# Editing a nanobody against a CSD domain-containing protein

Target, a CSD domain-containing protein from Rhodospirillales: MSDYQGDGGDVREVRGKIKWFRADKGYGFVTPADGSSDVFLHISALKDAGLQDAPEGSSIHCEVGQGRKGIQVLRIISLDTSTATARPPRRPSMPPRMSDH

Starting nanobody, numbered sequentially along the chain: QVKLQESGGGLVQPGESLTLSCAVSVRISNNYTFGWYRQAPGKQREMVASIILGGLTEYLDSVKGRFTVSRDNTKNTVKLQMNSLKPEDTAIYYCNAGLMSTRDEPDYWGQGTQVTVSS

The two are predicted to dock like this:
């Protein structure tokens, strides 16, 4: 008889919006529609759903619960980018290129 | 302001190992992302490994299984263990950090450390 390996908490369905997502770093946050605390979104959940990005303002339907490193999006049920906001891309800070050969 | 200082680079033979360390000037917490990037001559800089929330990791496909990123909270460092090194791993390796508070937080970069794997 095998034991169940639980996540350490309940899984909840959540509807909300992408608060922002840093595709260059592979993470972001969801703002739940019910006003509960923002939920961490890692790129691995996007990749599992066949996605590469989660544009800010997109509508998301997902499962949330205890992941390996805390409460996060466990599975994306759907992502609707038609509600995404049009914001300028973030300008990342990068080290100077060095040409010293 | 976060300052990052890499160490541990050097010249090695194929198949050997190196450990890179990145000293971080602020107390390491789960509010920071950390990553290792590399740039070889004539190539674009690429992300090699990242660690988020102290344990969510992602790796470049060509280093998966050979490289391991980790945090050492007691020494306030981020490490990259590089095993089974190949000539294609030759590059300048940069430590990167970012605070997770907003989309627009700037990233911080170290000065880089050279890793050379003889061919």
């Amino acid at each position: 008889m095998s034991d169940y390996q639980g996540d350490g908490g309940d899984v909840r369905e959540v509807r909300g919006k992408i608060k922002w997502f840093r595709a260059d770093k592979g993470y972001g946050f969801v703002t739940p529609a019910d006003g509960s605390s923002d939920v961490f979104l890692h790129i691995s959940a996007l990749k599992d759903a066949g996605l590469q990005d989660a544009p800010e303002g997109s509508s998301i339907h997902c499962e949330v619960g205890q992941g390996r490193k805390g409460i996060q999006v466990l599975r994306i049920i759907s992502l609707d980018t038609s509600t995404a906001t049009a914001r300028p891309p973030r300008r990342p800070s990068m080290p100077p290129r060095m040409s010293d050969h | 302001q976060v300052k990052l200082q890499e160490s541990g680079g050097g010249l090695v033979q194929p198949g050997e190992s190196l450990t890179l360390s990145c000293a971080v000037s602020v107390r390491i917490s789960n509010n920071y992302t950390f990553g290792w990037y590399r740039q070889a001559p004539g190539k674009q800089r690429e992300m090699v490994a990242s660690i988020i929330l102290g344990g969510l990791t992602e790796y470049l496909d060509s280093v998966k299984g050979r490289f391991t990123v980790s945090r050492d909270n007691t020494k306030n460092t981020v490490k990259l263990q590089m095993n089974s090194l190949k000539p294609e791993d030759t590059a300048i390796y940069y430590c990167n950090a970012g605070l997770m508070s907003t989309r627009d937080e700037p990233d911080y970069w170290g000065q880089g450390t050279q890793v050379t794997v003889s061919s």

All structures here are computed, and every verdict on binding is a prediction from a modeled interface score, not a measurement.

## Contacts across the CDR loops

What does Glu105→Tyr do in the binder's CDR3? Glu105 hydrogen-bonds through its backbone to target Arg90.

Prediction: The edit is predicted to be neutral, and the starting sequence remains the working design. The tyrosine only grazes target Arg22 and Arg90 and the hydrogen bond is gone, so this position probably contributes little.

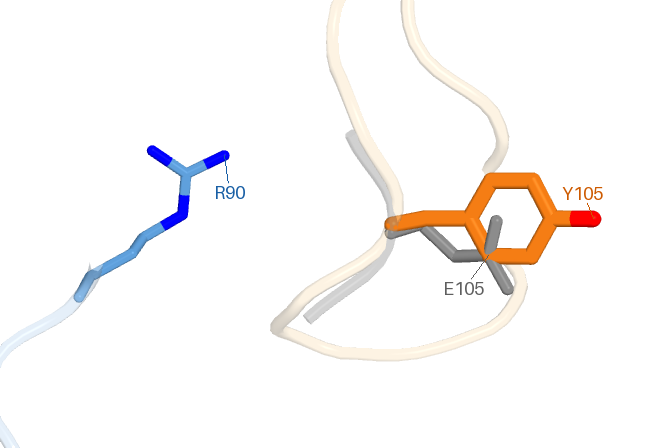
Glu105→Tyr beside target Arg90, with the old side chain gray, the new one orange and target residues blue. These views use one predicted model apiece and draw its polar contacts as dashes; only those that persist from model to model count as bonds in the text.

How does Thr33→Tyr/Gly55→Tyr/Asn96→Ser fare? Binder Thr33 (CDR1) and Asn96 (CDR3) both hydrogen-bond to target Lys25, and Thr33 also rests against Lys25 and Tyr27. Gly55 (CDR2) skims target Arg68 and Lys69.

Prediction: The calculation strongly disfavors this candidate and cannot place it reliably. Disturbing both partners of Lys25 or crowding the interface with rings could be responsible, but the edits cannot be judged separately.

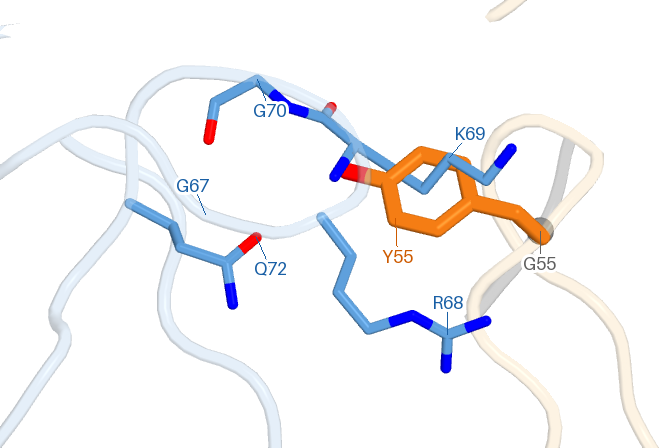
Gly55→Tyr, overlaid on the earlier pose, near target Arg68, Lys69 and Gln72.

What follows from Gly55→Glu/Leu56→His/Asp107→Tyr? Next to Gly55, binder Leu56 lies against target Phe40, His42 and Lys69. In CDR3, Asp107 forms salt bridges with target Arg22, Lys25 and Arg90.

Prediction: This candidate is inferior by the score, with an uncertain pose. Removing an acid from a cluster of positive charges is a plausible cost, though either CDR2 edit may share the blame.

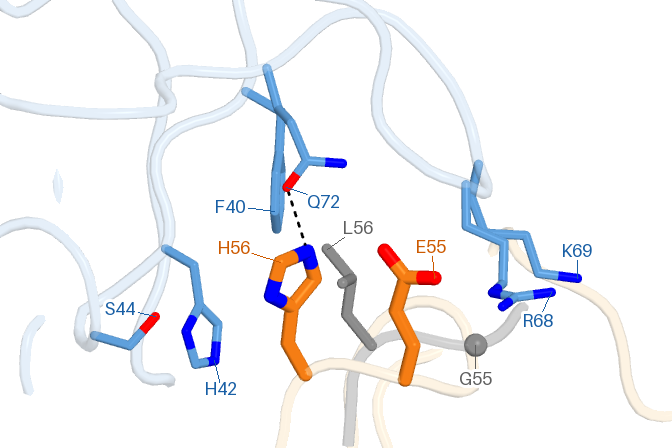
Leu56→His and Gly55→Glu with target Phe40, His42, Arg68 and Lys69.

How does CDR3 respond to Gly98→Asn/Met100→Leu/Asp104→Asn? Binder Met100 lies across target Tyr27, Phe29 and Phe40. Gly98 only brushes target Lys25, and Asp104 sits at the fringe of Arg87 and Arg90.

Prediction: The edits are expected to reduce affinity sharply, and no dependable pose emerges. Branched leucine may fit the aromatic patch less well than flexible methionine, but the two new asparagines cloud that reading.

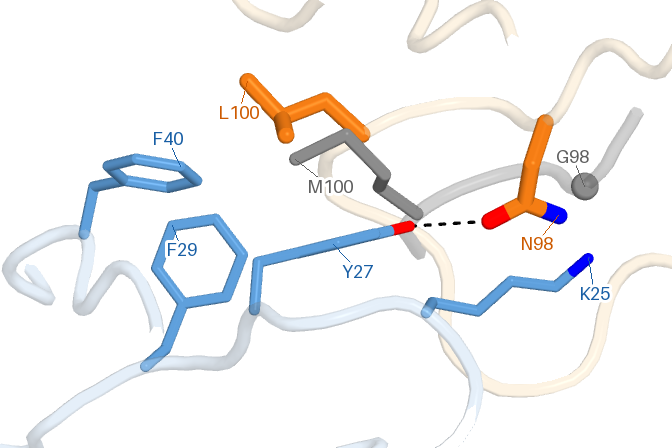
Met100→Leu and Gly98→Asn with target Lys25, Tyr27, Phe29 and Phe40.

What about Ile52→Asn on its own? This CDR2 isoleucine sits against the rings of target Tyr27 and Phe40.

Prediction: The edit is predicted to be strongly deleterious, leaving the binder's placement unresolved. A polar amide is probably a poor substitute for hydrocarbon against these rings.

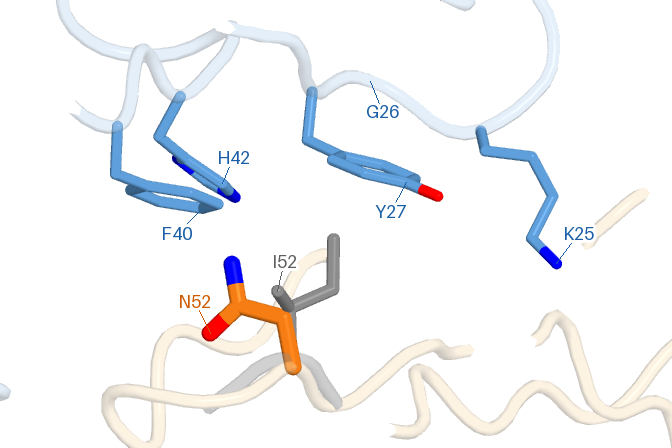
Ile52→Asn, overlaid on the earlier pose, beside target Tyr27 and Phe40.

What happens with Thr33→Asp/Asn96→Asp/Asp107→Asn? All three original binder residues engage target Lys25, and Asp107 also pairs with Arg22 and Arg90.

Prediction: The calculation disfavors the combination and yields no trustworthy pose, so the starting sequence is still the working design. Acids added near Lys25 may not replace one that reaches the arginines too, though no edit is isolated here.

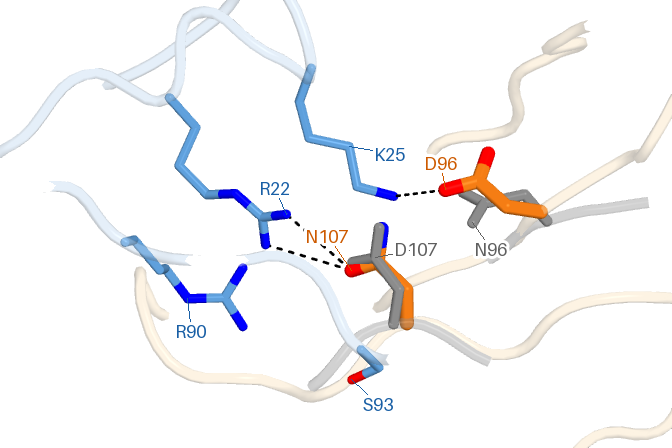
Asp107→Asn and Asn96→Asp with target Arg22, Lys25 and Arg90.

## The surface around target Tyr27 and Phe40

What is the effect of Leu56→Phe? The binder's leucine contacts target Phe40, His42 and Lys69.

Prediction: The edit is expected to enhance affinity, and this candidate becomes the working design. Phenylalanine keeps those neighbors and reaches target Gln72, while framework Trp109 of the binder gains contact with target Ser93. A broad, flat ring likely covers this surface more fully.

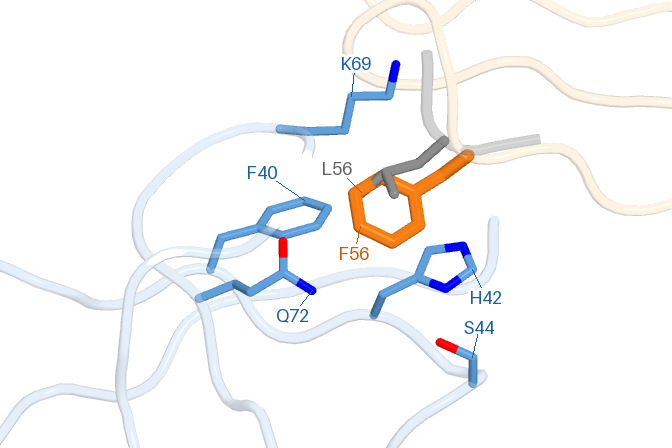
Leu56→Phe among target Phe40, His42, Lys69 and Gln72.

How does Met100→Trp compare? In the working design, binder Met100 touches target Tyr27 and Phe40.

Prediction: Tryptophan is far inferior by the score, and the complex cannot be modeled with confidence. Its rigid double ring may be too large for the available space.

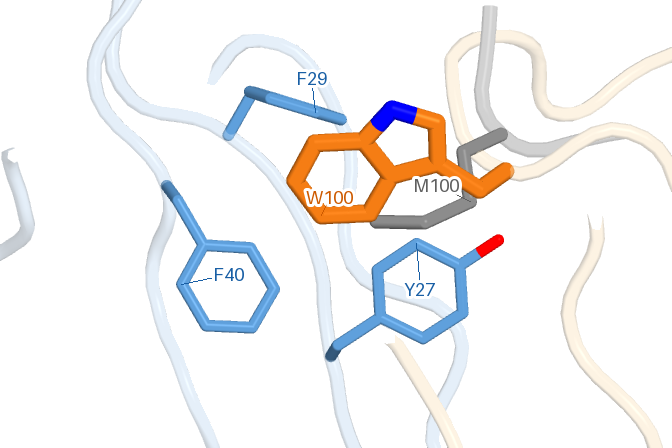
Met100→Trp with target Tyr27, Phe29 and Phe40.

What does Gly98→Asn do alone? The CDR3 glycine makes only glancing contact with target Lys25.

Prediction: The edit is predicted to be deleterious. Asn98 hydrogen-bonds to target Tyr27, and binder Tyr37 to target Lys25. However, binder Thr33 loses its bond to Lys25 and Met100 loses contact with target Phe40. A side chain here seems to unsettle neighboring contacts by more than the new bonds repay.

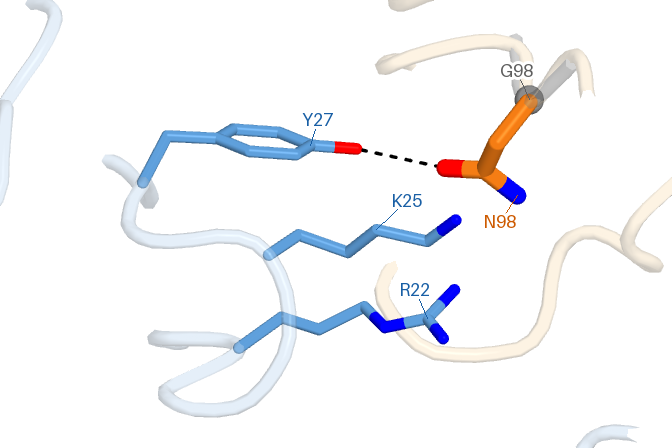
Gly98→Asn near target Arg22, Lys25 and Tyr27.

Where does Ile52→Leu leave the design? The edit swaps the binder residue lying on target Tyr27 and Phe40 for its isomer.

Prediction: Leucine is disfavored by the calculation. It still touches both rings, but neighboring binder Leu53 comes away from Phe40. Together with the asparagine result, this suggests that position 52 needs isoleucine's shape as well as its hydrophobicity.

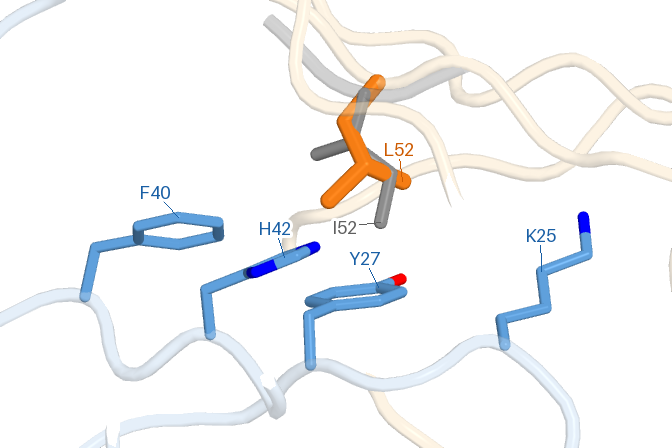
Ile52→Leu against target Tyr27 and Phe40.

## CDR2 beside target Arg68 and Lys69

What comes of Gly55→Asp? Binder Gly55 now lies just within reach of target Lys69.

Prediction: Affinity is expected to stay about the same, and the edit is not kept. Asp55 forms a salt bridge with target Arg68 and leans on Lys69, while binder Met100 regains target Phe29. A salt bridge to a flexible loop may do little more than repay the cost of shedding water.

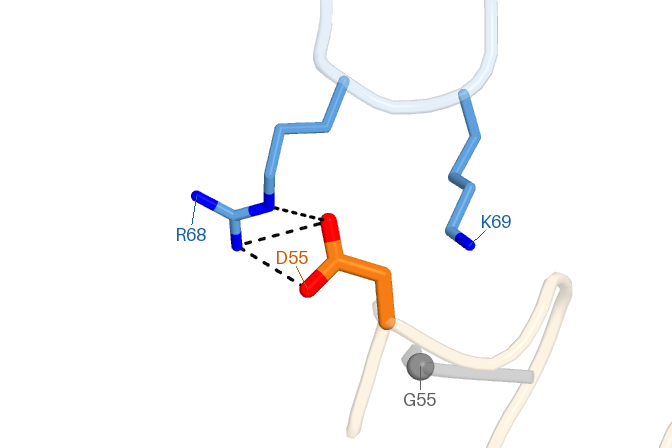
Gly55→Asp beside target Arg68 and Lys69.

And Leu53→Arg? This binder leucine touches both Phe40 and Lys69 of the target.

Prediction: The candidate is neither superior nor inferior by the score, so the working design stands. Arginine keeps the Phe40 contact, perhaps through its hydrocarbon stem, and gives up Lys69. That second contact appears dispensable.

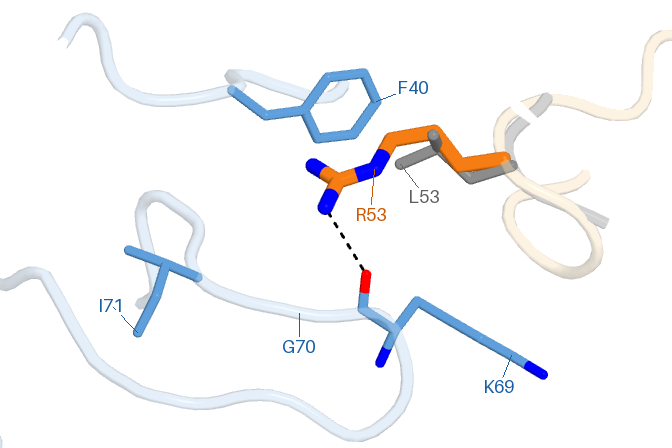
Leu53→Arg near target Phe40 and Lys69.

## CDR3 along the target's aromatic residues

What changes with Thr102→Trp? Binder Thr102 has only marginal contact with target Trp20.

Prediction: The edit is predicted to be neutral and is left behind. The pose shifts, and Trp102 settles against target Trp20, Arg22 and Arg90, with a backbone hydrogen bond to Arg90. Binder Ser101 and Asp104 add polar contacts to these arginines. Meanwhile, binder Thr33 loses its bond to target Lys25, and Glu58 leaves target Ile43 and Lys47. The gains and losses apparently cancel.

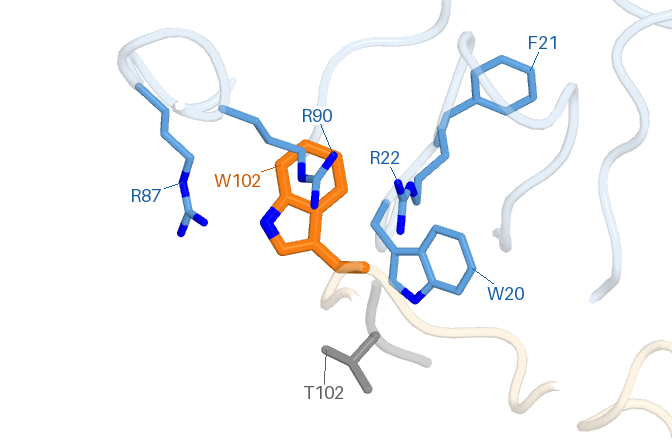
Thr102→Trp, with the old binder overlaid on the new pose, near target Trp20, Arg22 and Arg90.

How does Met100→Phe turn out? The binder's methionine rests on target Tyr27 and Phe40.

Prediction: The calculation strongly favors this candidate, which takes over as the working design. Phe100 contacts target Tyr27, Phe29 and Phe40, and its backbone hydrogen-bonds to Tyr27. Binder Tyr37, Met47 and Ser50 gain contacts at target Asp24 and Lys25, although binder Arg103 and Asp104 lose polar links to the stretch from target Arg87 to Arg90. A single ring probably fills the aromatic patch better than methionine, without the bulk of tryptophan.

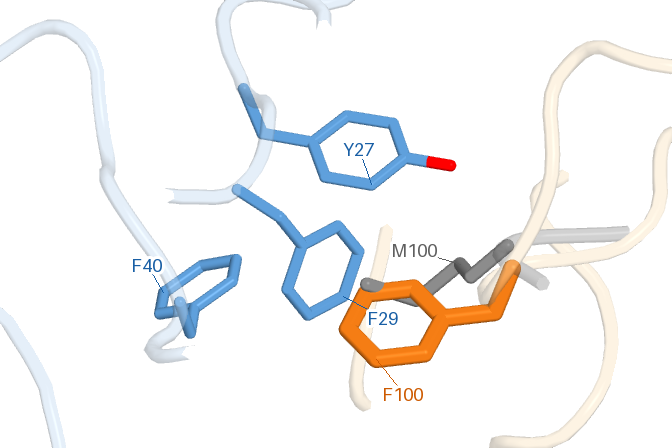
Met100→Phe against target Tyr27, Phe29 and Phe40.

What results from Gly55→Val/Glu58→Asp/Arg103→Tyr? In CDR2, the Gly55 backbone now hydrogen-bonds to target Arg68, while Glu58 bonds to target His42, touches Ile43 and forms a salt bridge with Lys47. In CDR3, Arg103 lies on target Trp20 and Arg90 and pairs with Glu56.

Prediction: The set is predicted to be beneficial, and all three edits enter the working design. Val55 keeps the backbone bond and adds contact with target Arg68 and Lys69. Asp58 retains Ile43 and Lys47 but drops His42. Tyr103 gives up the salt bridge, nestles among target Trp20, Arg22, Arg87 and Arg90, and bonds to Arg90 through its backbone.

Elsewhere, binder Phe56 touches target Gln72 again and the Leu99 backbone bonds to target Tyr27, while binder Thr33 and Asn96 lose some contact with target Lys25. An uncharged ring may suit the arginine-rich site better than another arginine, but no single edit can take the credit.

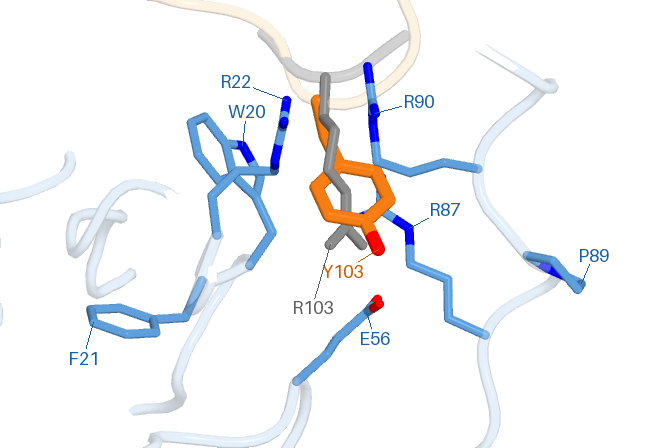
Arg103→Tyr among target Trp20, Arg22, Glu56, Arg87 and Arg90.

## CDR2 around target His42

What does Thr57→Tyr bring? Binder Thr57 scarcely reaches target His42.

Prediction: The edit is expected to reduce affinity and is discarded. Tyrosine is just as peripheral to His42, and binder Asn96 recovers its hydrogen bond to target Lys25. These contacts do not explain the decline.

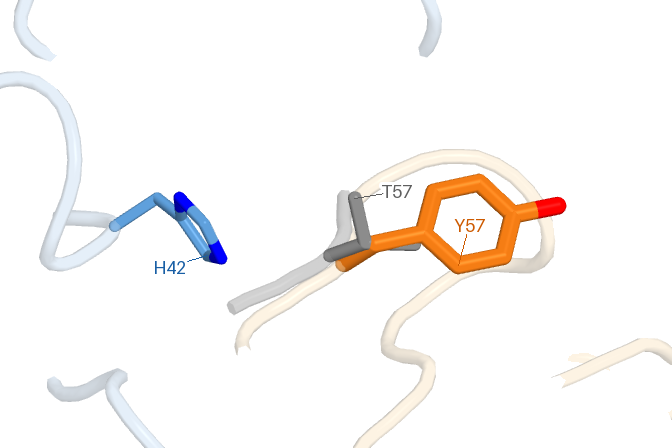
Thr57→Tyr near target His42.

How is Thr33→Glu/Phe56→Arg/Ser101→Trp judged? Binder Thr33 bonds to target Lys25 and touches Tyr27. Phe56 spans target Phe40, His42, Arg68, Lys69 and Gln72, while Ser101 in CDR3 grazes target Trp20.

Prediction: This candidate is far inferior by the score and has no reliable placement. Trading a well-seated ring for a positive charge beside Arg68 and Lys69 is a likely cost, though the other edits may contribute.

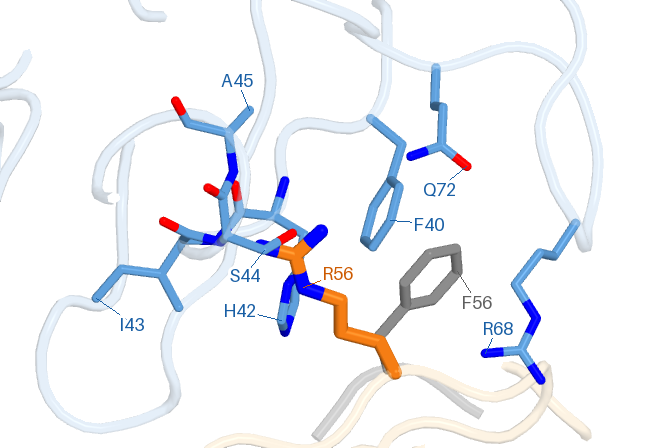
Phe56→Arg, overlaid on the earlier pose, near target Phe40, His42, Arg68 and Gln72.

What does Phe56→Ile do? It puts a branched hydrocarbon in place of the binder ring that stretches from target Phe40 and His42 to Arg68, Lys69 and Gln72.

Prediction: The edit is predicted to be strongly deleterious and is not kept. Isoleucine holds Phe40, His42 and Lys69 but falls short of Arg68 and Gln72. The backbone bonds from binder Val55 to target Arg68 and from binder Leu99 to target Tyr27 disappear, though binder Asn96 regains target Lys25. As with leucine, hydrophobicity alone seems unable to match the ring's reach.

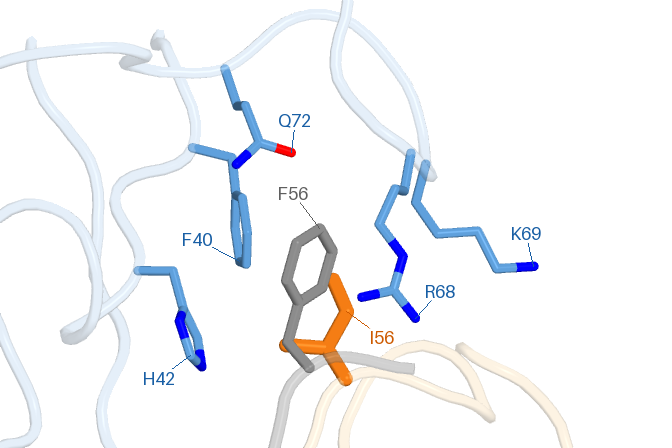
Phe56→Ile with target Phe40, His42, Arg68, Lys69 and Gln72.

## What the target asks of a binder

The best design overall carries Gly55→Val/Leu56→Phe/Glu58→Asp/Met100→Phe/Arg103→Tyr. It is far superior to the start by the score, and its interface is modeled with confidence.

Final nanobody: QVKLQESGGGLVQPGESLTLSCAVSVRISNNYTFGWYRQAPGKQREMVASIILGVFTDYLDSVKGRFTVSRDNTKNTVKLQMNSLKPEDTAIYYCNAGLFSTYDEPDYWGQGTQVTVSS

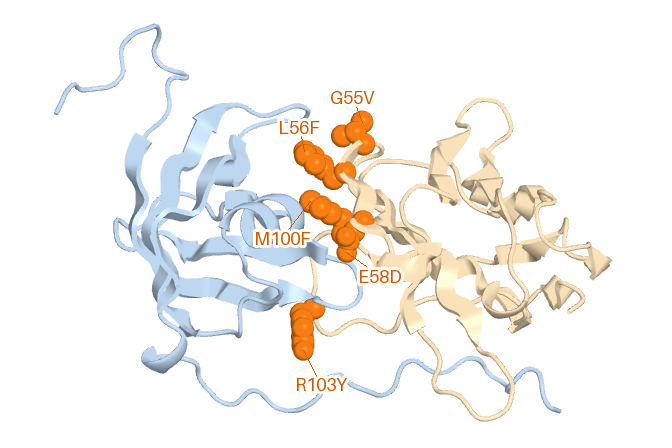
The final complex, with the target pale blue, the binder pale orange and side chains that differ from the start as orange spheres.

Above all, the predictions favor well-fitted hydrophobic side chains over target Tyr27, Phe29, Phe40 and His42: phenylalanine at binder positions 56 and 100, and isoleucine at 52. Each is supported by single edits. Val55, Asp58 and Tyr103 are favored as a group, placing a small hydrophobe by target Arg68 and Lys69, an acid by Lys47 and a ring among Trp20 and the arginines.

The favored designs also keep binder Asp107 paired with target Arg22, Lys25 and Arg90, and binder Thr33 bonded to Lys25. The evidence here is weaker, because these positions change only in combinations.

The predictions argue against asparagine or leucine at binder position 52, isoleucine at 56, tyrosine at 57, asparagine in place of Gly98 and tryptophan at 100. An added salt bridge at 55 or a large ring at 102 or 105 brings no predicted gain. In these models, the clearest gains come from matching side-chain size and shape to the target's aromatic surface.